# Reshaping a minibinder for a Kyrpidia DUF6385 protein

The target is a DUF6385 domain-containing protein from Kyrpidia, and the sequence used here may represent just one domain of it. Its binding site is a face of β-strands with an adjoining loop.

Target sequence: MFRQFVETYTTSDQLTGSNFIELAGLNIYTFVVINAGTAPATVGVQVSPDQGTLIADGLLESVAPQGAVALVPRLFLRYARVVFQSAEPGRPTDVIIVFNGQ

The binder is a helical miniprotein of 86 residues.

Starting design: SDEELEEYAETLDKTDSESKRRVAAIVVAVEAYSGDSEILISLLRKIAKNSKDENARKVAKIVLDNVENRSLSLEELISQVFGIFN

This is the structural model for those sequences.
């Protein structure tokens, strides 16, 4: 089974999350976060057993303008999402979140 | 979904915002690189030929060329698409 999602967001100063992706039934999966704007972003992964209980999966990472980072959930829970915020207060940017799984 | 791909292709083609066009361009490139979407490929051919926006035409052509010849990695494709807007 192959699954791909693409979502786009504008960052704010608050940490915000994408929609959750169900990982059940997938053997290998990766998020790619692309910063398509002009300001830096801070991004990371959250995992959840039920989409309500939010557990950080690793540290937040910085993504420079026109840069990208790959994020792979390491904790084995049913759902995962990307979280993101402006790295510099008051400087929003546009992020593109790509999920590939199989 | 096909509906979401059509919206990104429309944005690439028609938007007045270069910021939104850039986002749509990257989304379209990623989806075309990974996917088997005949609809997206058809839309890109129309954009490459008919779009009034020069950058939209360039994006569509780079993406279509890579679909056919697979000469670029995803990272290289994204970099070339970013280069169109810079």

The target's strands present hydrophobic Val6, Ile34, Ile96 and Val98 alongside polar Gln4, Thr8, Thr10, Gln66 and Asp94, while the loop supplies Ala36. The binder meets this surface mainly with helix 2, joined by helix 1, helix 5 and its C-terminus.

All structures and outcomes here are computed, and none has been checked by experiment. Each step makes one or more swaps in the template, meaning the best design so far, and is compared with it.

## Step 1: Thr11→Ile

The binder's Thr11 sits in helix 1 and has no lasting contact with the target. With isoleucine there, the modelled interface is essentially unchanged, and the starting design remains the template. The new side chain does not engage the target either, so its added hydrophobicity probably has nothing to act on.

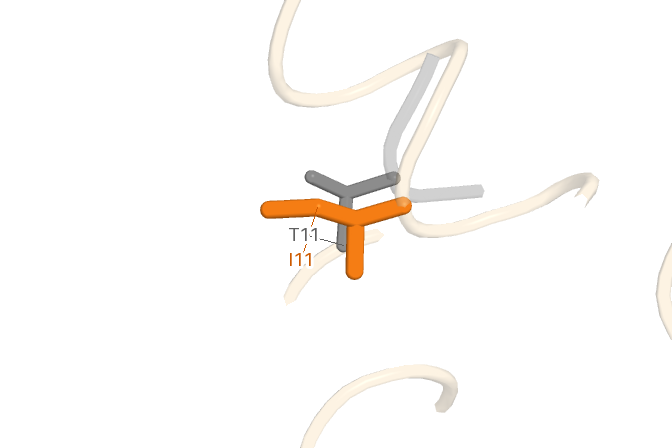
Thr11→Ile, with no target residue near enough to draw; close-ups show the old side chain in gray, the new one in orange and target residues in blue. Throughout, dashed lines are the polar contacts of just the one model drawn; the text goes by what most predictions agree on, which may be fewer bonds.

## Step 2: Lys46→Arg/Phe82→Asn

Lys46 in helix 3 makes no regular target contact, whereas Phe82 in helix 5 rests against the target's Ile34, Ala36 and Gln66. The pair of swaps is expected to reduce affinity and is dropped. The variant cannot be placed reliably on the target. Trading a broad aromatic ring for a small amide is the likelier cause, though the two swaps are not tested separately.

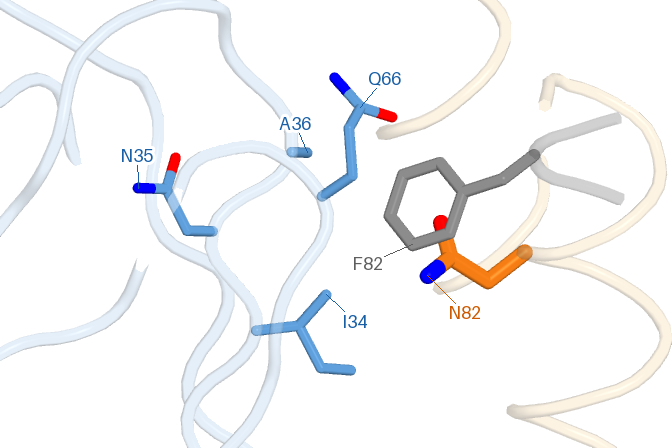
Phe82→Asn beside the target's Ile34, Asn35, Ala36 and Gln66.

## Step 3: Arg22→His/Glu31→Leu

Both positions belong to helix 2. Arg22 hydrogen-bonds to the backbone of the target's Ala36, and Glu31 bonds to Gln4 while leaning on Val6. The modelled interface deteriorates, so the template stays. No dependable binding arrangement emerges. Histidine has less reach than arginine and leucine's side chain cannot hydrogen-bond, so either swap could cost a polar attachment.

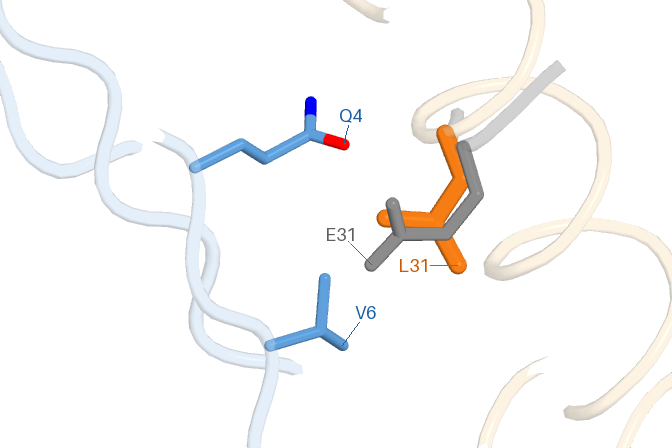
Glu31→Leu with the target's Gln4 and Val6.

## Step 4: Val27→Asp/Val30→Tyr

These valines lie on the hydrophobic face of helix 2, Val27 against the target's Val6 and Ile96, and Val30 against Val98. Replacing both is expected to reduce affinity, and neither swap is kept. The binder's position becomes uncertain. Aspartate would bring a charge onto a nonpolar patch, while tyrosine would need much more room than valine; both may contribute.

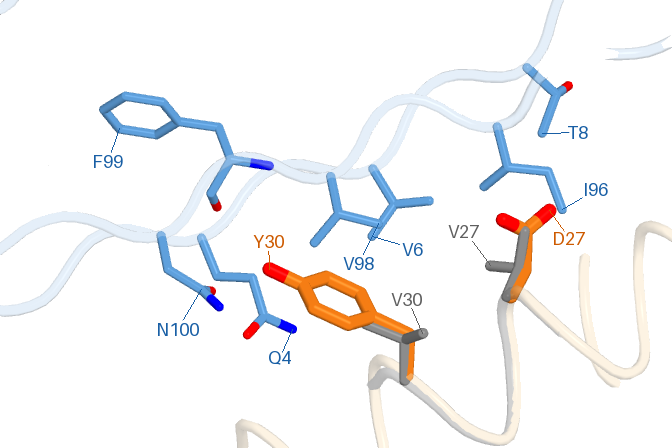
Val27→Asp/Val30→Tyr laid onto the template's pose, near target residues including Val6, Ile96 and Val98.

## Step 5: Arg22→Asp

This time Arg22, the binder's link to the backbone of the target's Ala36, changes alone. The modelled interface deteriorates and the swap is discarded, with no trustworthy pose left to inspect. Arginine probably donates its hydrogen bond to a backbone carbonyl, a job that short, negatively charged aspartate cannot take over.

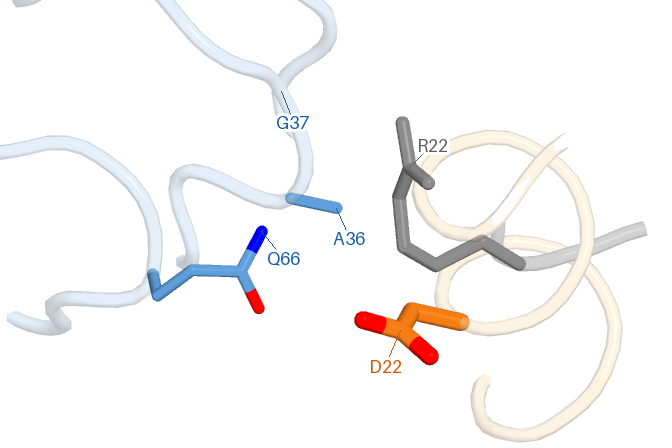
Arg22→Asp near the target's Ala36, Gly37 and Gln66.

## Step 6: Arg22→His/Glu31→Lys

Histidine again replaces the arginine that reaches the target's Ala36, and lysine replaces the glutamate that meets Gln4 and Val6. This combination is expected to reduce affinity, leaving the template as it is. Once more the docking is unresolved. Lysine reverses the charge and cannot accept a hydrogen bond as glutamate does, but the histidine shared with step 3 could account for both results.

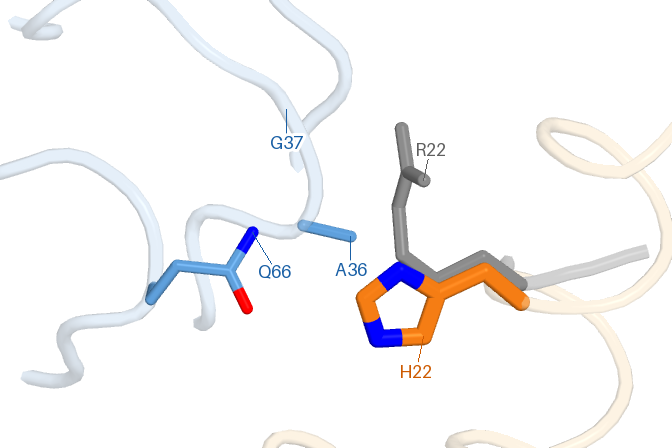
Arg22→His near the target's Ala36, Gly37 and Gln66.

## Step 7: Val23→Thr/Glu31→Gln

Val23 in helix 2 nestles among the target's Thr8, Asp94 and Ile96, while Glu31 contacts Gln4 and Val6. Both swaps roughly preserve shape. The modelled interface deteriorates, and they are set aside. The prediction gives no firm placement for the binder. Threonine's hydroxyl may be unwelcome next to Ile96, or glutamine may be a poorer partner for Gln4.

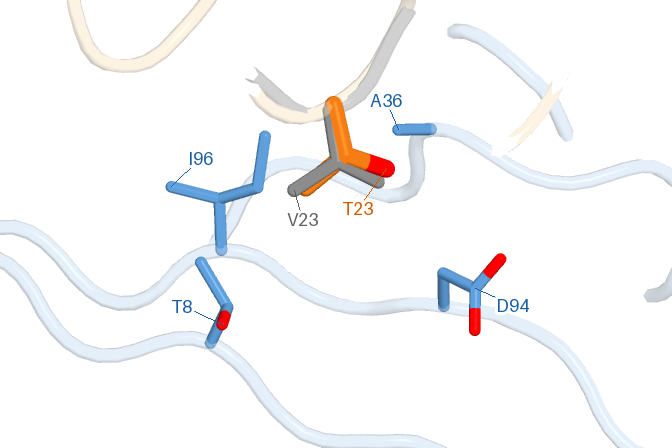
Val23→Thr laid onto the template's pose, with the target's Thr8, Ala36, Asp94 and Ile96.

## Step 8: Ser19→Arg

Ser19, early in helix 2, only grazes the target's Asp94. With arginine in its place, the modelled interface improves greatly, and this variant becomes the template.

Arg19 lies along Asp94, forms a salt bridge with it and hydrogen-bonds to the target's Thr10. The likely explanation combines reach and charge: the long side chain spans a gap that serine leaves open, delivering a positive group to an acidic residue.

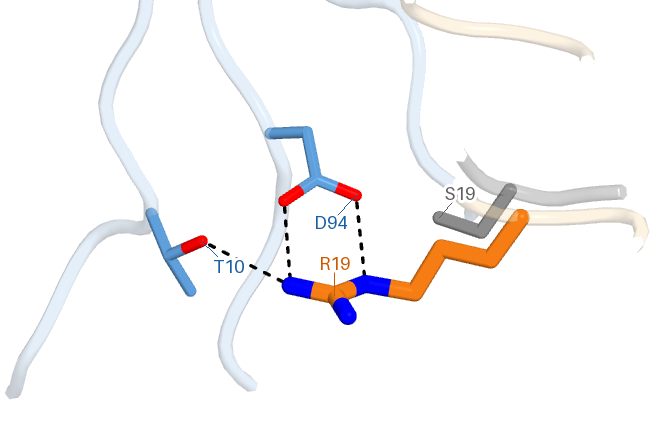
Ser19→Arg with the target's Thr10 and Asp94.

## Step 9: Phe82→His/Asn86→Asp

Phe82 covers the target's Ile34, Ala36 and Gln66, and the binder's last residue, Asn86, hydrogen-bonds to that same glutamine. Changing both is expected to reduce affinity sharply, so the Arg19 template stands. The variant has no well-defined pose. Histidine is smaller and more polar than phenylalanine, and aspartate lacks asparagine's side-chain donor, so either could loosen this end of the interface.

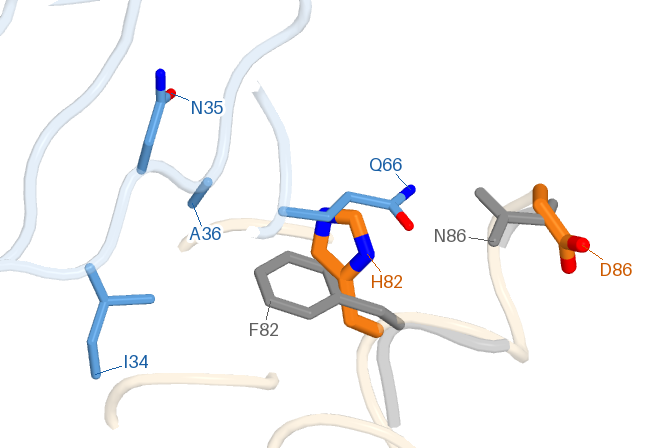
Phe82→His/Asn86→Asp laid onto the template's pose, with the target's Ile34, Asn35, Ala36 and Gln66.

## Step 10: Ile78→Val

In the current template, Ile78 of helix 5 sits against the target's Ile34. When it is trimmed to valine, the modelled interface deteriorates, so isoleucine stays. Val78 makes no sustained target contact, and a hydrogen bond from the binder's Ser34 to the target's Gln4 also disappears. Valine is probably just too short to maintain the hydrophobic contact.

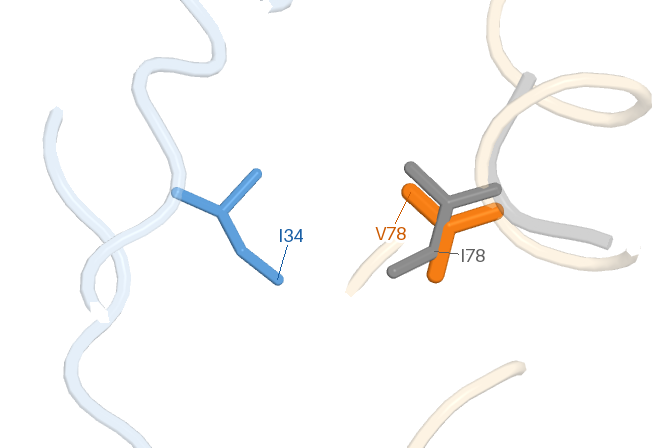
Ile78→Val beside the target's Ile34.

## Step 11: Glu4→Leu/Tyr8→His

Both swaps fall in helix 1. The binder's Glu4 has no persistent target contact, while its Tyr8 touches and hydrogen-bonds to the target's Thr8. Together they are expected to enhance affinity, and both join Arg19 in the new template.

Neither Leu4 nor His8 holds on to the target, and the bond between the binder's Ser34 and the target's Gln4 is lost. The contacts do not explain the gain, and neither swap can be credited individually.

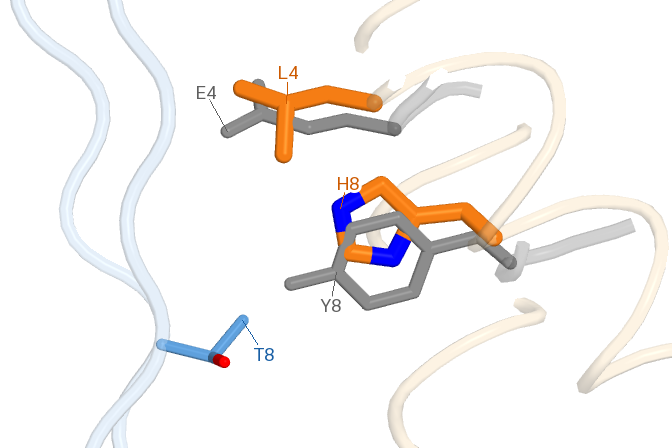
Glu4→Leu/Tyr8→His with the target's Thr8.

## Step 12: Asn86→His

The terminal Asn86, hydrogen-bonded to the target's Gln66, now changes by itself. The modelled interface deteriorates and asparagine is retained. His86 merely brushes Gln66, without the bond. Since aspartate also featured in a decline in step 9, the neutral amide may be particularly suited to pairing with this glutamine.

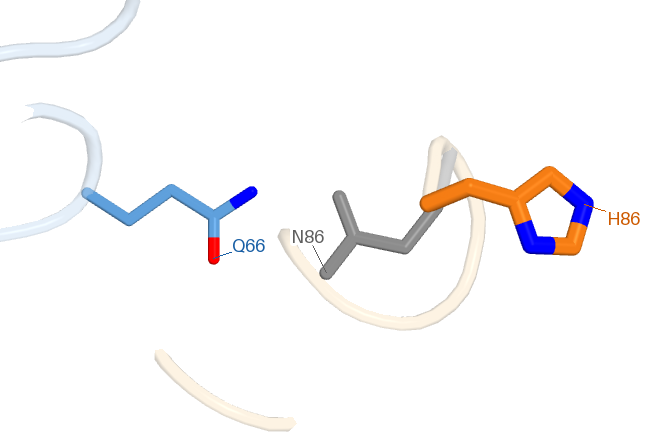
Asn86→His beside the target's Gln66.

## Step 13: Asp16→Lys

Asp16 occupies the loop before helix 2 and has no stable contact with the target. Reversing its charge leaves the expected affinity about the same, and the swap is not carried forward. Lys16 finds no partner either, suggesting that a positive charge needs suitable placement, like that of Arg19, to be useful.

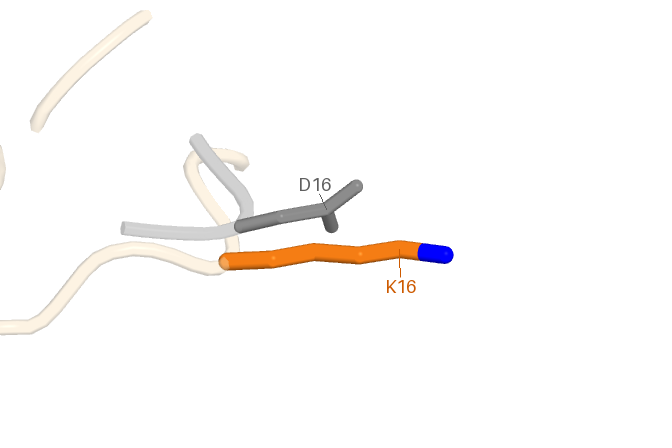
Asp16→Lys, with no target residue close enough to be drawn.

## Step 14: Ile78→Met

In this template, the binder's Ile78 only skims the target's Ile34. Methionine is expected to reduce affinity and is not adopted. Yet Met78 settles against Ile34, and the binder's Ser34 regains its bond to the target's Gln4, so the contacts do not account for the decline. With valine also falling short, isoleucine's particular shape may matter, perhaps for packing within the binder.

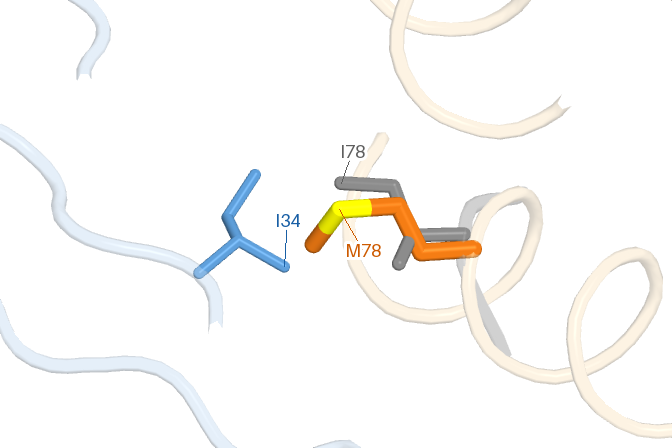
Ile78→Met beside the target's Ile34.

## Step 15: Arg19→Ala

Arg19 supplies the salt bridge to the target's Asp94 and the hydrogen bond to Thr10. Cut it back to alanine and the modelled interface deteriorates severely, so the template keeps arginine. The binder no longer adopts a convincing pose. Alanine, like the original serine, lacks both length and charge, which supports the idea that Arg19 anchors this end of helix 2.

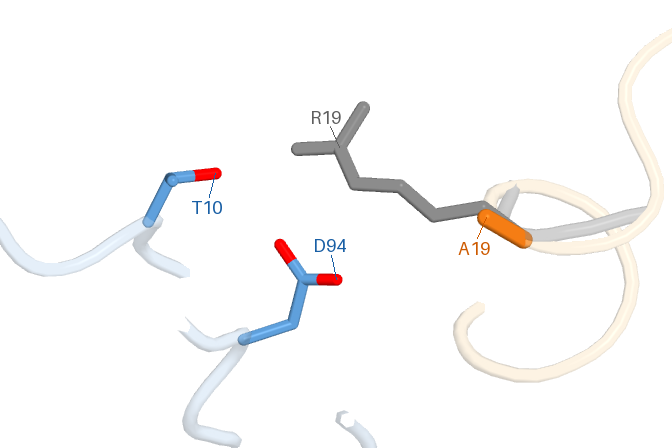
Arg19→Ala laid onto the template's pose, with the target's Thr10 and Asp94.

## Step 16: Ile26→Val/Phe82→Lys

Ile26 in helix 2 presses against the target's Ile34 and Ile96, and Phe82 meets Ile34 from helix 5, along with Ala36 and Gln66. The double swap is expected to reduce affinity greatly and is rejected. How the variant would bind is unclear. Shortening one side chain and putting a charge on the other plausibly strips hydrophobic cover from Ile34, though their shares cannot be separated.

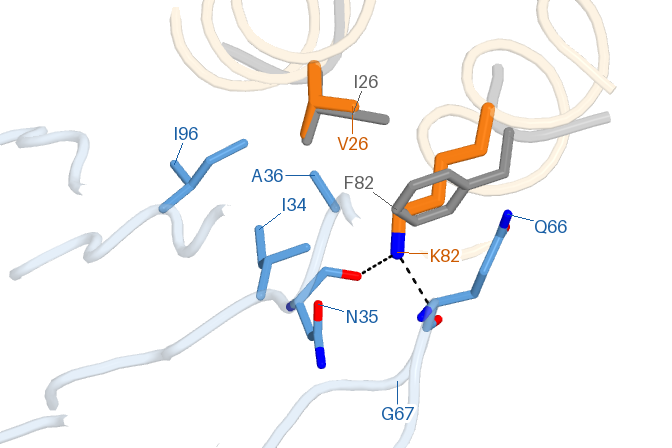
Ile26→Val/Phe82→Lys with target residues including Ile34, Ala36, Gln66 and Ile96.

## Step 17: Arg22→Gln

Glutamine, a neutral hydrogen-bond donor, replaces the arginine that bonds to the backbone of the target's Ala36. The modelled interface deteriorates dramatically, and Arg22 stays. No reliable complex is predicted. Glutamine, histidine and aspartate all lack arginine's reach and dependable positive charge, so being able to donate a hydrogen bond is apparently not enough.

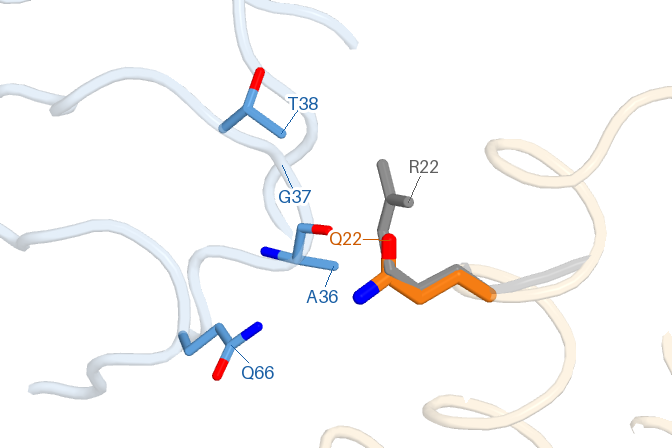
Arg22→Gln laid onto the template's pose, with the target's Ala36, Gly37, Thr38 and Gln66.

## Step 18: Val30→Tyr

Val30, which rests on the target's Val98, now becomes tyrosine without the accompanying swap of step 4. A large reduction in affinity is expected, and the template is unchanged.

Tyr30 hydrogen-bonds to the target's Gln4 and Asn100 and contacts Val6 and Val98, while the binder's Glu31 loses touch with Val6. These contacts hardly explain so large a decline. One possibility is that the bulky ring disturbs how helix 2 sits on the strands.

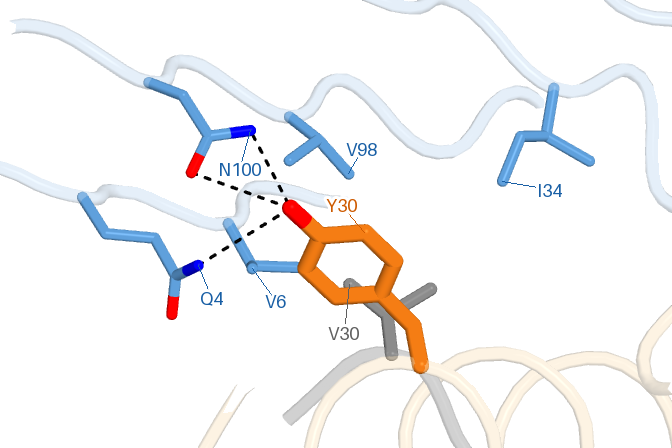
Val30→Tyr among the target's Gln4, Val6, Ile34, Val98 and Asn100.

## The resulting design

The best design is the template from step 11, carrying Glu4→Leu/Tyr8→His/Ser19→Arg. Its modelled interface is greatly improved over the starting design's and is predicted with confidence.

Final design: SDELLEEHAETLDKTDSERKRRVAAIVVAVEAYSGDSEILISLLRKIAKNSKDENARKVAKIVLDNVENRSLSLEELISQVFGIFN

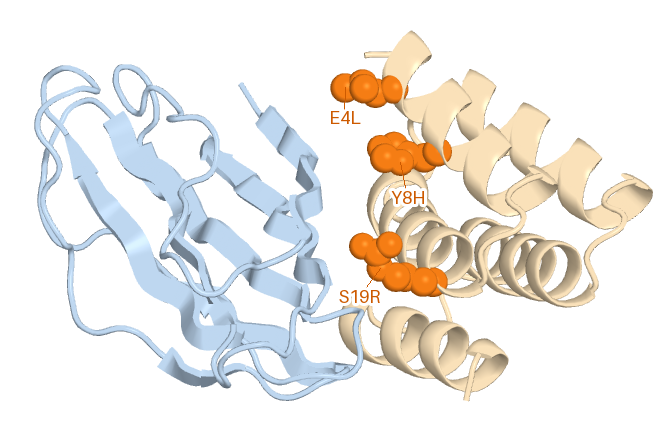
The final complex, with the target in pale blue, the binder in pale orange and the side chains that differ from the start as orange spheres.

## What this target wants from a binder

The predictions favor a helix with a hydrophobic middle and polar attachments at both ends. The clearest preferences are for arginine at binder position 19, reaching the target's Asp94 and Thr10, and at position 22, reaching the backbone of Ala36. Shorter residues fare worse at both.

In the middle, the binder's Val23, Ile26, Val27 and Val30 cover the target's Val6, Ile34, Ile96 and Val98, with Glu31 bonding to Gln4 beyond them. From the binder's C-terminal end, the predictions favor Ile78 near the target's Ile34, aromatic Phe82 over Ile34 and Ala36, and the amide of Asn86 beside Gln66. Support for positions 23, 26, 27, 31 and 82 is less direct, because they change only in pairs. Leu4 and His8 are favored together, for reasons that remain unclear.

The models argue against polar or charged replacements in the hydrophobic patch and against tyrosine's bulk at position 30, while the swaps at positions 11 and 16, out of contact with the target, bring no gain. Extra contacts alone are a poor guide, as Met78 and Tyr30 both add them while reducing predicted affinity.